User: What surface does this nanobody cover on its target, a lipoate--protein ligase from a Thorarchaeota archaeon?

Target: MRHNAVEFPEVGIVHKSSYKVPGGKLIKVSLEVEDRQISRILITGDFFIHPESTLPEIEENLIGCTLDKDEITEVIQSSLDARNAYPVGFTASDMAHAILKAFD

Starting binder: QVQLQESGGGLVQAGGSLRLSCAASERLDNIFLVGWFRQAPGREREFLAQIKLELDLTYYAESVKDRTTISRDNAKNTVYLEMNNLNADDTGIYFCAARLRGERGARAPYSYWGQGTQVTVSS

This is the structural model for those sequences.
Amino acid sequence: MRHNAVEFPEVGIVHKSSYKVPGGKLIKVSLEVEDRQISRILITGDFFIHPESTLPEIEENLIGCTLDKDEITEVIQSSLDARNAYPVGFTASDMAHAILKAFD
Amino acid sequence: QVQLQESGGGLVQAGGSLRLSCAASERLDNIFLVGWFRQAPGREREFLAQIKLELDLTYYAESVKDRTTISRDNAKNTVYLEMNNLNADDTGIYFCAARLRGERGARAPYSYWGQGTQVTVSS
């Protein structure tokens, strides 16, 4: 679980979302885009990932993604798989949805 | 820090193929992602392809995905871009770009850029 522990300075246009996963947990997203690709992203909420270091890795792996649901989902899932991580309260698809919701 | 050097550009016949190299001064194990871009005069820089090296995931711009391949050779610290069935619209300067693992505070997806290599497609 990550709450408000990381600062996200707003130096450009920041896209934000808050998404309650049905039957799951809250996901909050702040991100910036450059060259139609994610340039910065912070993901917070009341979900859990074990090991906890997986979340910063997901954030890093999302840098450079286009705003495509399938690409974003695959990156999140591959990041979870690479660490044999166990998410609680969301799926990779739920998190991808939360990310793209920032552009609604 | 990483230095990137593109090579393999030049004059290519329409209908032909190109294979560009992006040689990195760092081991690919230390590089998070590599992207290829191109820019024709008077146009905006266009994303072509990227590879996320640790995950071994590749993504392509829709406009070129059916004729483009990005690949790597870890032993040579090099990432490649192949593109087939070239036409005049493929003329431009081609750049590779990279993001190192663990980069903090970066405000752009790619922090390091090569100087580019010219590709000219003749009819």

Reply: It covers an acidic patch: helical Glu60, Asn61, Glu71, Glu74, Val75 and Ser78, the loop at Ile63 and Gly64, and strand residues from Glu34 to Ser39. Numbering is sequential along each chain, without an antibody scheme. All structures and binding effects here are computed, not measured.

User: If we swap L55Y and A106D into this baseline, does it hold on any differently?

Reply: Leu55 in CDR2 rests against target Asn61 and Ser78, while Ala106 in CDR3 grazes target Ser39 and Arg40. The mutant is predicted to hold far less well. Tyr55 shifts to target Ala82, and binder Leu57 and Tyr59 leave target Val75, suggesting that the larger ring displaces CDR2.

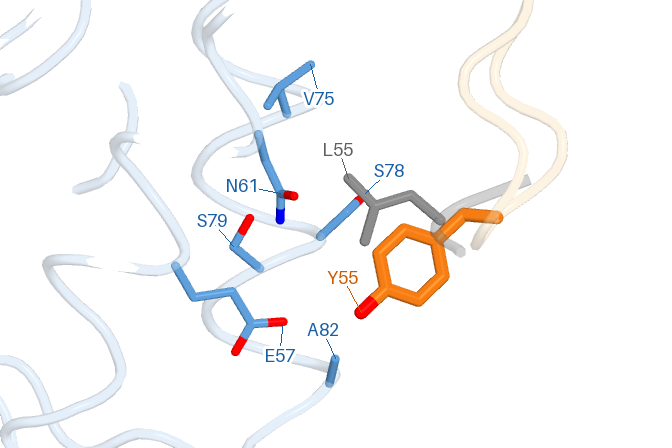
L55Y, with the old side chain gray, the new one orange, and target residues including Asn61, Ser78 and Ala82 blue. In every panel, a dashed line is a polar contact in that particular model; the text counts only contacts that most of the models share.

User: Which way does binding move with Y59L and Y110Q?

Reply: Tyr59 in CDR2 lies against target Glu71 and Val75 and hydrogen-bonds to Glu74; Tyr110 in CDR3 brushes target Gln37. Predicted binding moves sharply downward. No reliable pose emerges, so losing Tyr59's ring and hydroxyl is only a possible cause.

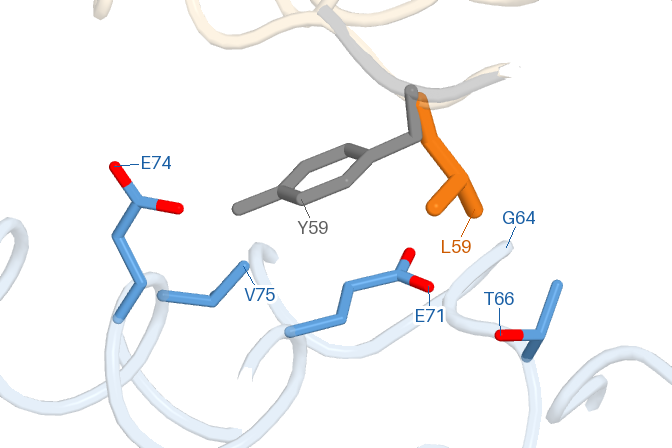
Y59L laid onto the baseline pose, near target Glu71, Glu74 and Val75.

User: Would L55I with L57W hold more firmly?

Reply: Leu55 meets target Asn61 and Ser78, and its CDR2 neighbor Leu57 meets target Glu74 and Val75. The modelled hold is less firm. Ile55 scarcely reaches Ser78, and Trp57 trades Val75 for target Glu71. Binder Tyr59 loses its Glu74 bond, so the new shapes probably fit this helix poorly.

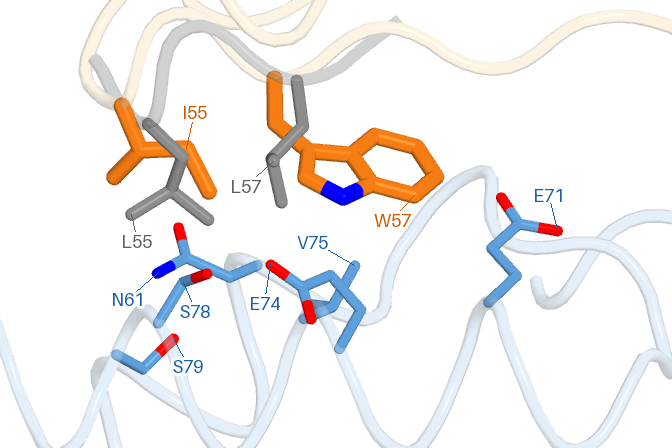
L55I and L57W beside target Glu71, Glu74, Val75 and Ser78.

User: What happens to affinity with F32I and P109F?

Reply: Phe32 in CDR1 covers target Glu60 and Asn61; Pro109 in CDR3 sits on target Glu34 and Ser39. Predicted affinity falls steeply. Ile32 exchanges Asn61 for target Ile63, and Phe109 leaves Glu34 for target Ile63 and Gly64. CDR2 also loses helix contacts, perhaps because the binder tilts.

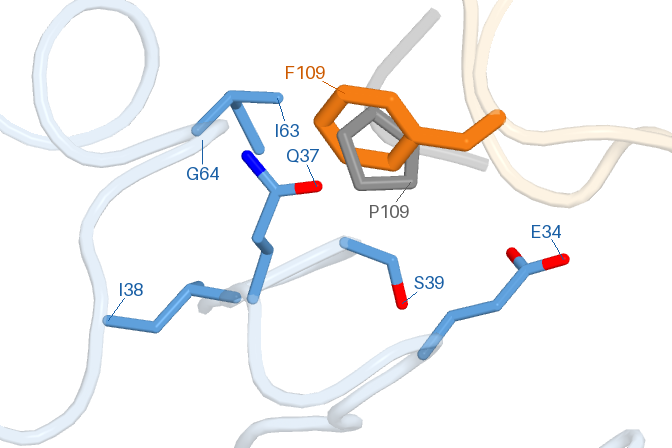
P109F among target Glu34, Ser39, Ile63 and Gly64.

User: What is the expected effect of A106E and P109N on affinity?

Reply: Ala106 skims target Ser39 and Arg40, and Pro109 contacts target Glu34 and Ser39. A decrease is expected. Glu106 stays peripheral, while Asn109 hydrogen-bonds to target Glu34, Gln37 and Ile38. Those bonds may not repay the cost of shedding water and losing proline's rigidity.

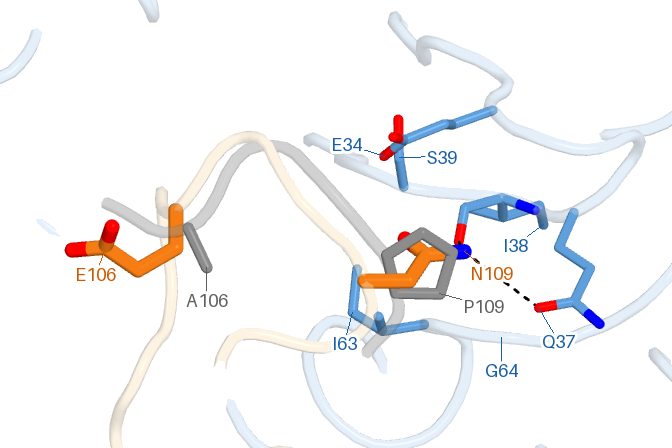
P109N and A106E with target Glu34, Gln37, Ile38 and Ser39.

User: Do L33S and Y110F alter the hold?

Reply: Leu33 in CDR1 lightly touches target Ile63 and Gly64, as Tyr110 does target Gln37. The predicted hold is much weaker. Ser33 has no lasting contact, and Phe110 still grazes Gln37. The contacts do not explain so large a loss.

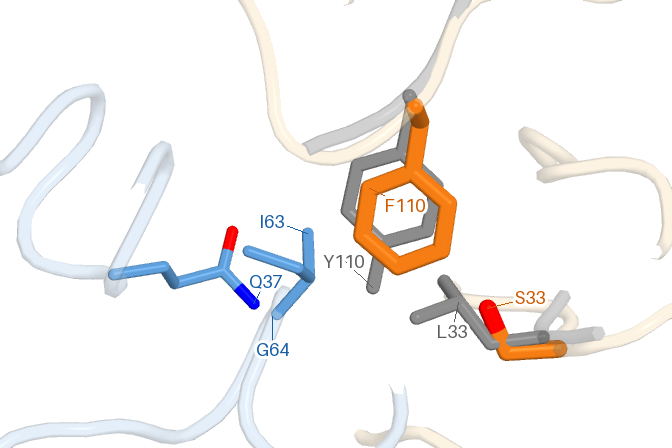
L33S and Y110F with target Gln37, Ile63 and Gly64.

User: In which direction do E54R and G102S take binding?

Reply: Glu54 in CDR2 has no stable partner, and the backbone of Gly102 in CDR3 hydrogen-bonds to target Glu60. Computed binding stays about level, so the starting design remains the baseline. Arg54 also finds no partner, while Ser102 keeps the bond and leans on Glu60, apparently adding little.

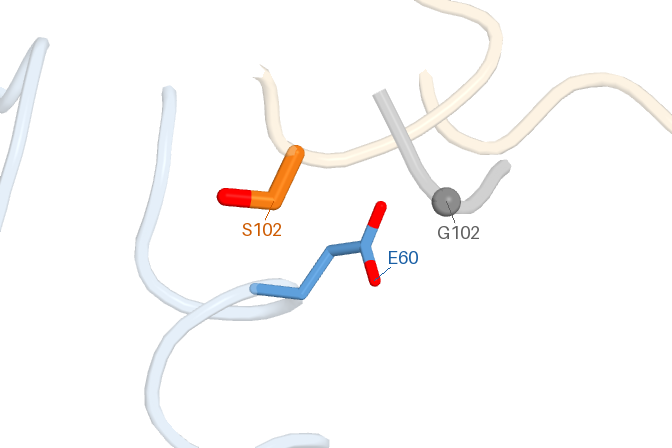
G102S beside target Glu60, with the old binder laid onto the new pose.

User: Would the binder grip more firmly with K52R and G105D?

Reply: Lys52 in CDR2 hydrogen-bonds to the target backbone at Asn61 and Ile63 and touches Val75; Gly105 in CDR3 has no regular contact. The predicted grip is firmer, and this mutant becomes the baseline. Arg52 keeps those contacts and adds a salt bridge to target Glu71. Binder Gln50 gains bonds to target Gln37 and Glu71, while binder Tyr59 leaves target Glu74 and Val75 and bonds to Thr66. Arginine's broad charged group likely helps by reaching backbone and carboxylate together. Asp105 makes no steady contact, though it could still contribute.

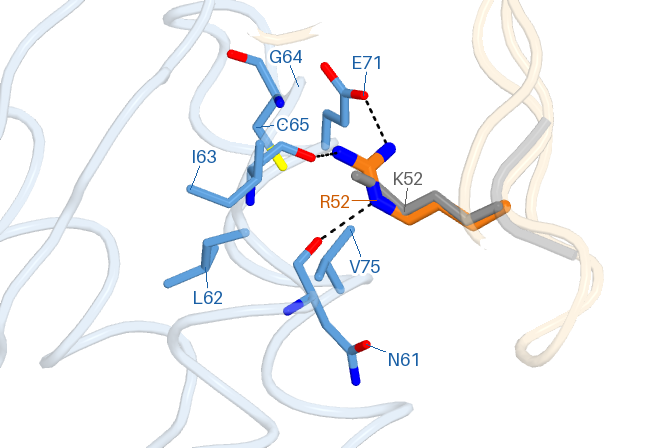
K52R among target Asn61, Ile63, Glu71 and Val75.

User: How does affinity respond to L33Y and Y59N?

Reply: Leu33 grazes target Ile63 and Gly64; Tyr59 now bonds to target Thr66 and lies along Asp68 and Glu71. Modelled affinity drops greatly. Tyr33 presses closer to the loop, but Asn59 retains only Glu71, and binder Arg52 loses its salt bridge. Tyr59's ring may brace that network.

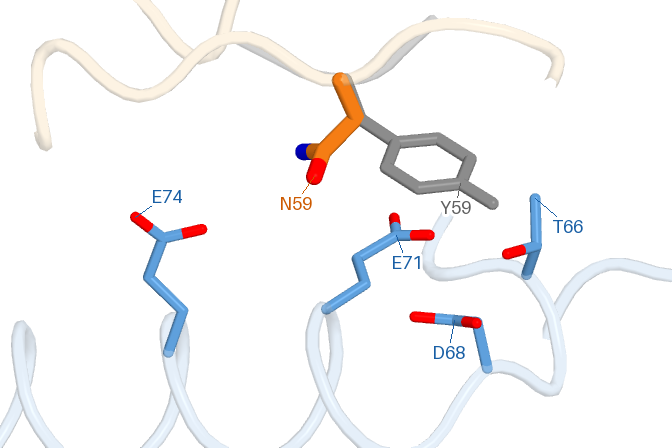
Y59N near target Thr66, Asp68 and Glu71.

User: What should we expect from Y59I and R107Y?

Reply: Tyr59 spans target Thr66, Asp68 and Glu71, and Arg107 in CDR3 touches target Val11. A large decrease in affinity is expected. Tyr107 moves to target Pro9, and Ile59 keeps only Glu71. Binder Arg52's salt bridge again disappears, suggesting that a hydrophobic side chain alone cannot replace Tyr59.

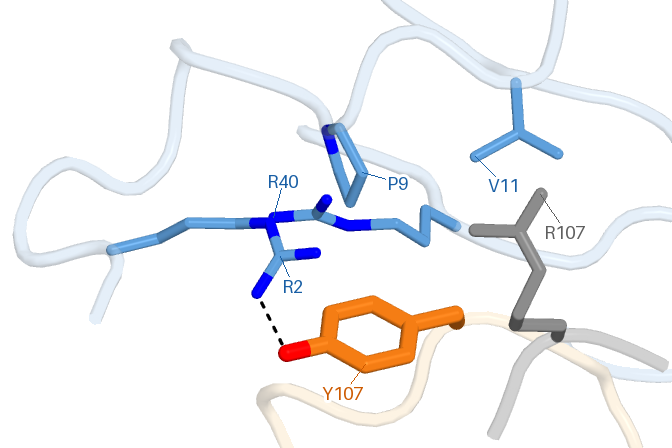
R107Y near target Pro9, Val11 and Arg40.

User: With F32Y and G102V swapped in, is the hold different?

Reply: Phe32 rests on target Glu60 and Asn61, and Gly102's backbone bonds to that glutamate. The mutant is predicted to lose some hold. Tyr32 adds bonds to the backbone of both target residues, but Val102 disengages. Branched valine may distort a loop that accepts glycine or serine.

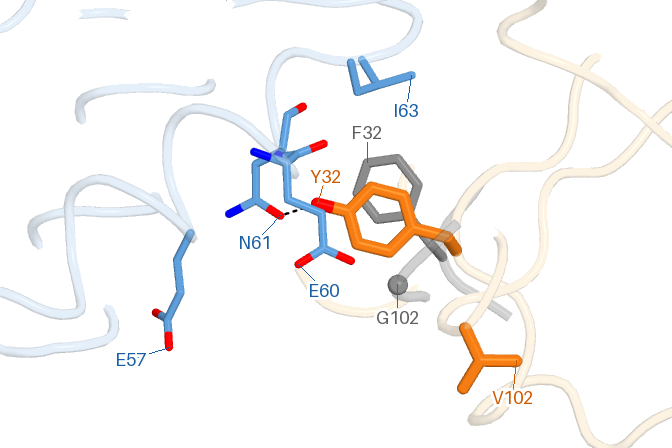
F32Y and G102V around target Glu60, Asn61 and Ile63.

User: Which way does binding go with L55S and P109V?

Reply: Leu55 contacts target Asn61 and Ser78; Pro109 contacts target Glu34, Gln37 and Ser39. Predicted binding goes down. Val109 stays on the strands, with a backbone bond to Glu34, but Ser55 loses contact and binder Arg52's salt bridge breaks. Serine is probably too small to fill leucine's place.

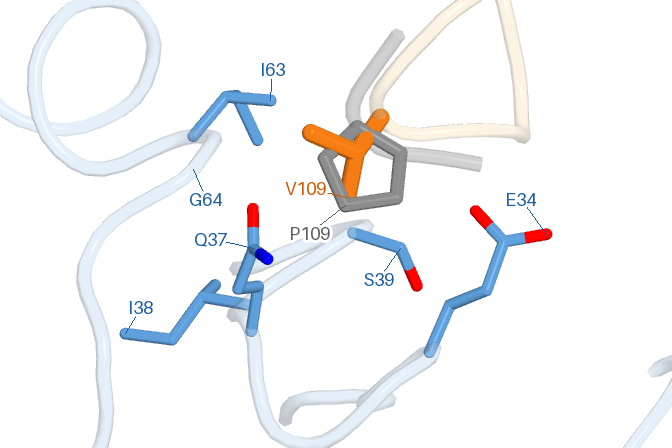
P109V against target Glu34, Gln37 and Ser39.

User: Would L55F and E103G give a firmer hold?

Reply: Leu55 sits against target Asn61 and Ser78, while Glu103 in CDR3 just reaches target Glu60. The computed hold is far less firm. Phe55 and Gly103 keep the same partners, so the contacts leave this loss unexplained.

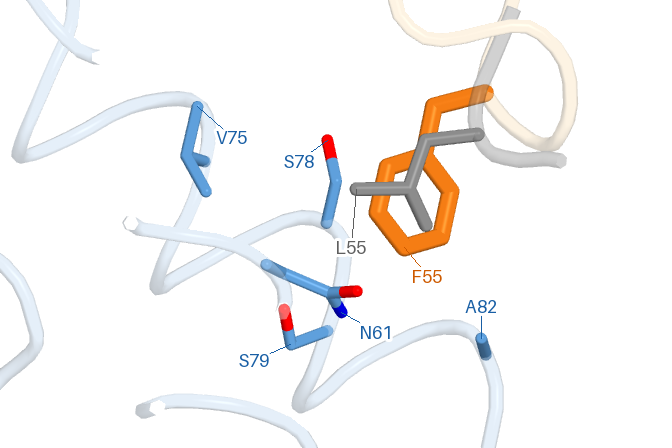
L55F beside target Asn61, Ser78 and Ala82.

User: What happens to affinity with R52L and A106K?

Reply: Arg52 links the target's Asn61 and Ile63 backbone to Glu71; Ala106 brushes target Ser39 and Arg40. Predicted affinity plunges, with no dependable pose. Leucine's side chain can form neither hydrogen bonds nor a salt bridge, a plausible cause, though Lys106 may share the blame.

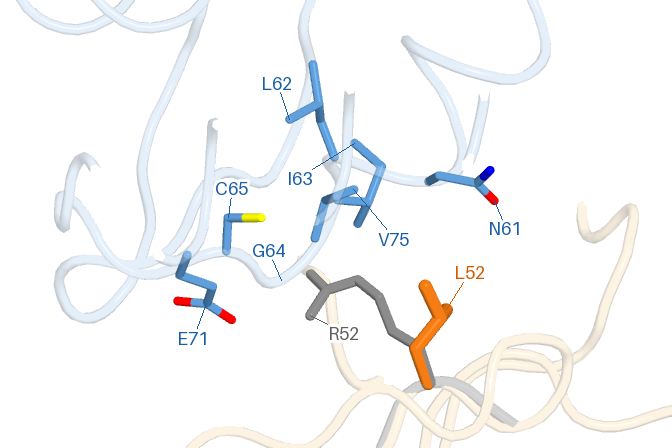
R52L laid onto the baseline pose, among target Asn61, Ile63 and Glu71.

User: What shift in affinity is expected for R101E and E103Y?

Reply: Arg101 in CDR3 lies against target Glu60, which Glu103 only grazes. A large decrease is expected. The mutant cannot be placed with confidence, but Glu101 would plausibly be repelled by Glu60.

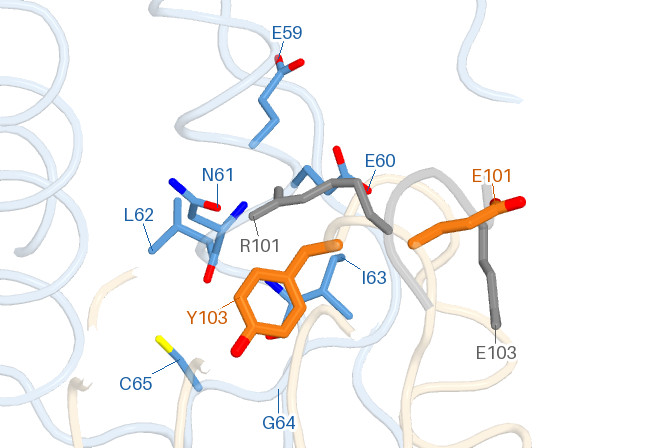
R101E and E103Y laid onto the baseline pose, near target Glu59, Glu60 and Asn61.

User: If we swap in R107P and Y110W, does the binder hold differently?

Reply: Arg107 touches target Val11, and Tyr110 hardly meets target Gln37. This mutant is predicted to hold on better and becomes the baseline. Trp110 hydrogen-bonds to Gln37. Pro107 has no lasting contact, but binder Ala108 settles on target Ser39, and binder Pro109 on target Gly64. Proline may shape CDR3 while tryptophan anchors it, though their effects cannot be separated.

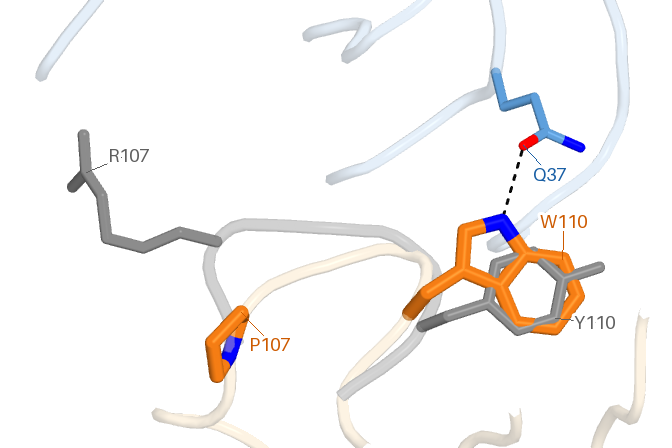
R107P and Y110W with target Gln37, the old binder laid onto the new pose.

User: In which direction do L55R and Y59L move binding?

Reply: Leu55 meets target Asn61 and Ser78, and Tyr59 covers target Thr66, Asp68 and Glu71. Predicted binding deteriorates severely, leaving no trustworthy pose. Leu59 lacks the hydroxyl to bond with Thr66, and Arg55 may fit poorly despite the target's negative charge.

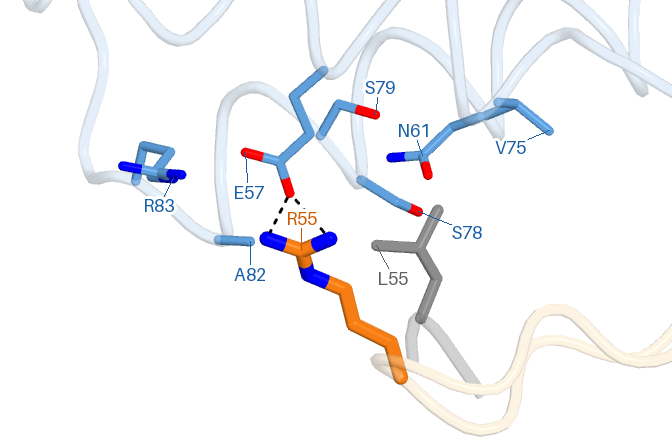
L55R near target Asn61, Ser78 and Arg83.

User: Which design comes out best, and what does this target want from a binder?

Reply: The best carries K52R, G105D, R107P and Y110W. It is predicted to bind far better than the start, with a confidently modelled interface.

Final binder: QVQLQESGGGLVQAGGSLRLSCAASERLDNIFLVGWFRQAPGREREFLAQIRLELDLTYYAESVKDRTTISRDNAKNTVYLEMNNLNADDTGIYFCAARLRGERDAPAPWSYWGQGTQVTVSS

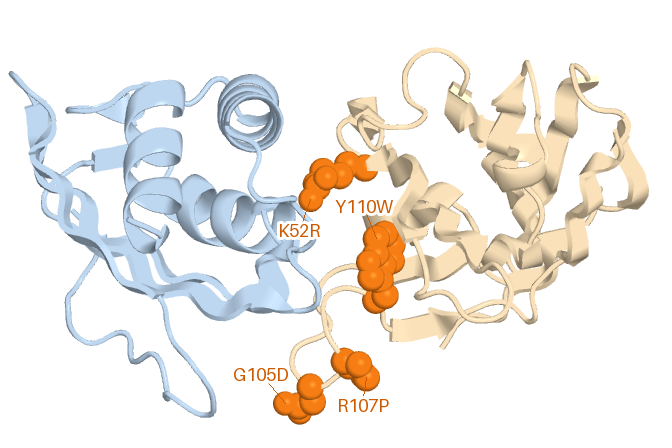
The final complex, target pale blue and binder pale orange, with side chains that differ from the start as orange spheres.

The predictions favor a polar network in CDR2: Arg52 joining the target backbone to Glu71, Gln50 bonding to target Gln37, Gly64 and Glu71, and Tyr59 bonding to target Thr66. Beside it, leucines at binder positions 55 and 57 suit the target helix around Val75 and Ser78.

Around target Glu60 and Ile63, they favor the binder's aromatic Phe32, positive Arg99 and Arg101, and a small residue at 102. On the target strands, they favor binder Pro109 and Trp110, accompanied by Pro107.

Because the changes come in pairs, individual blame is uncertain. Still, the predictions discourage replacing binder Leu33, Leu55, Tyr59 or Pro109, removing the charge at 52, or reversing it at 101. Extra hydrogen bonds alone do not ensure a gain; the favored mutants add contacts while largely preserving the existing fit.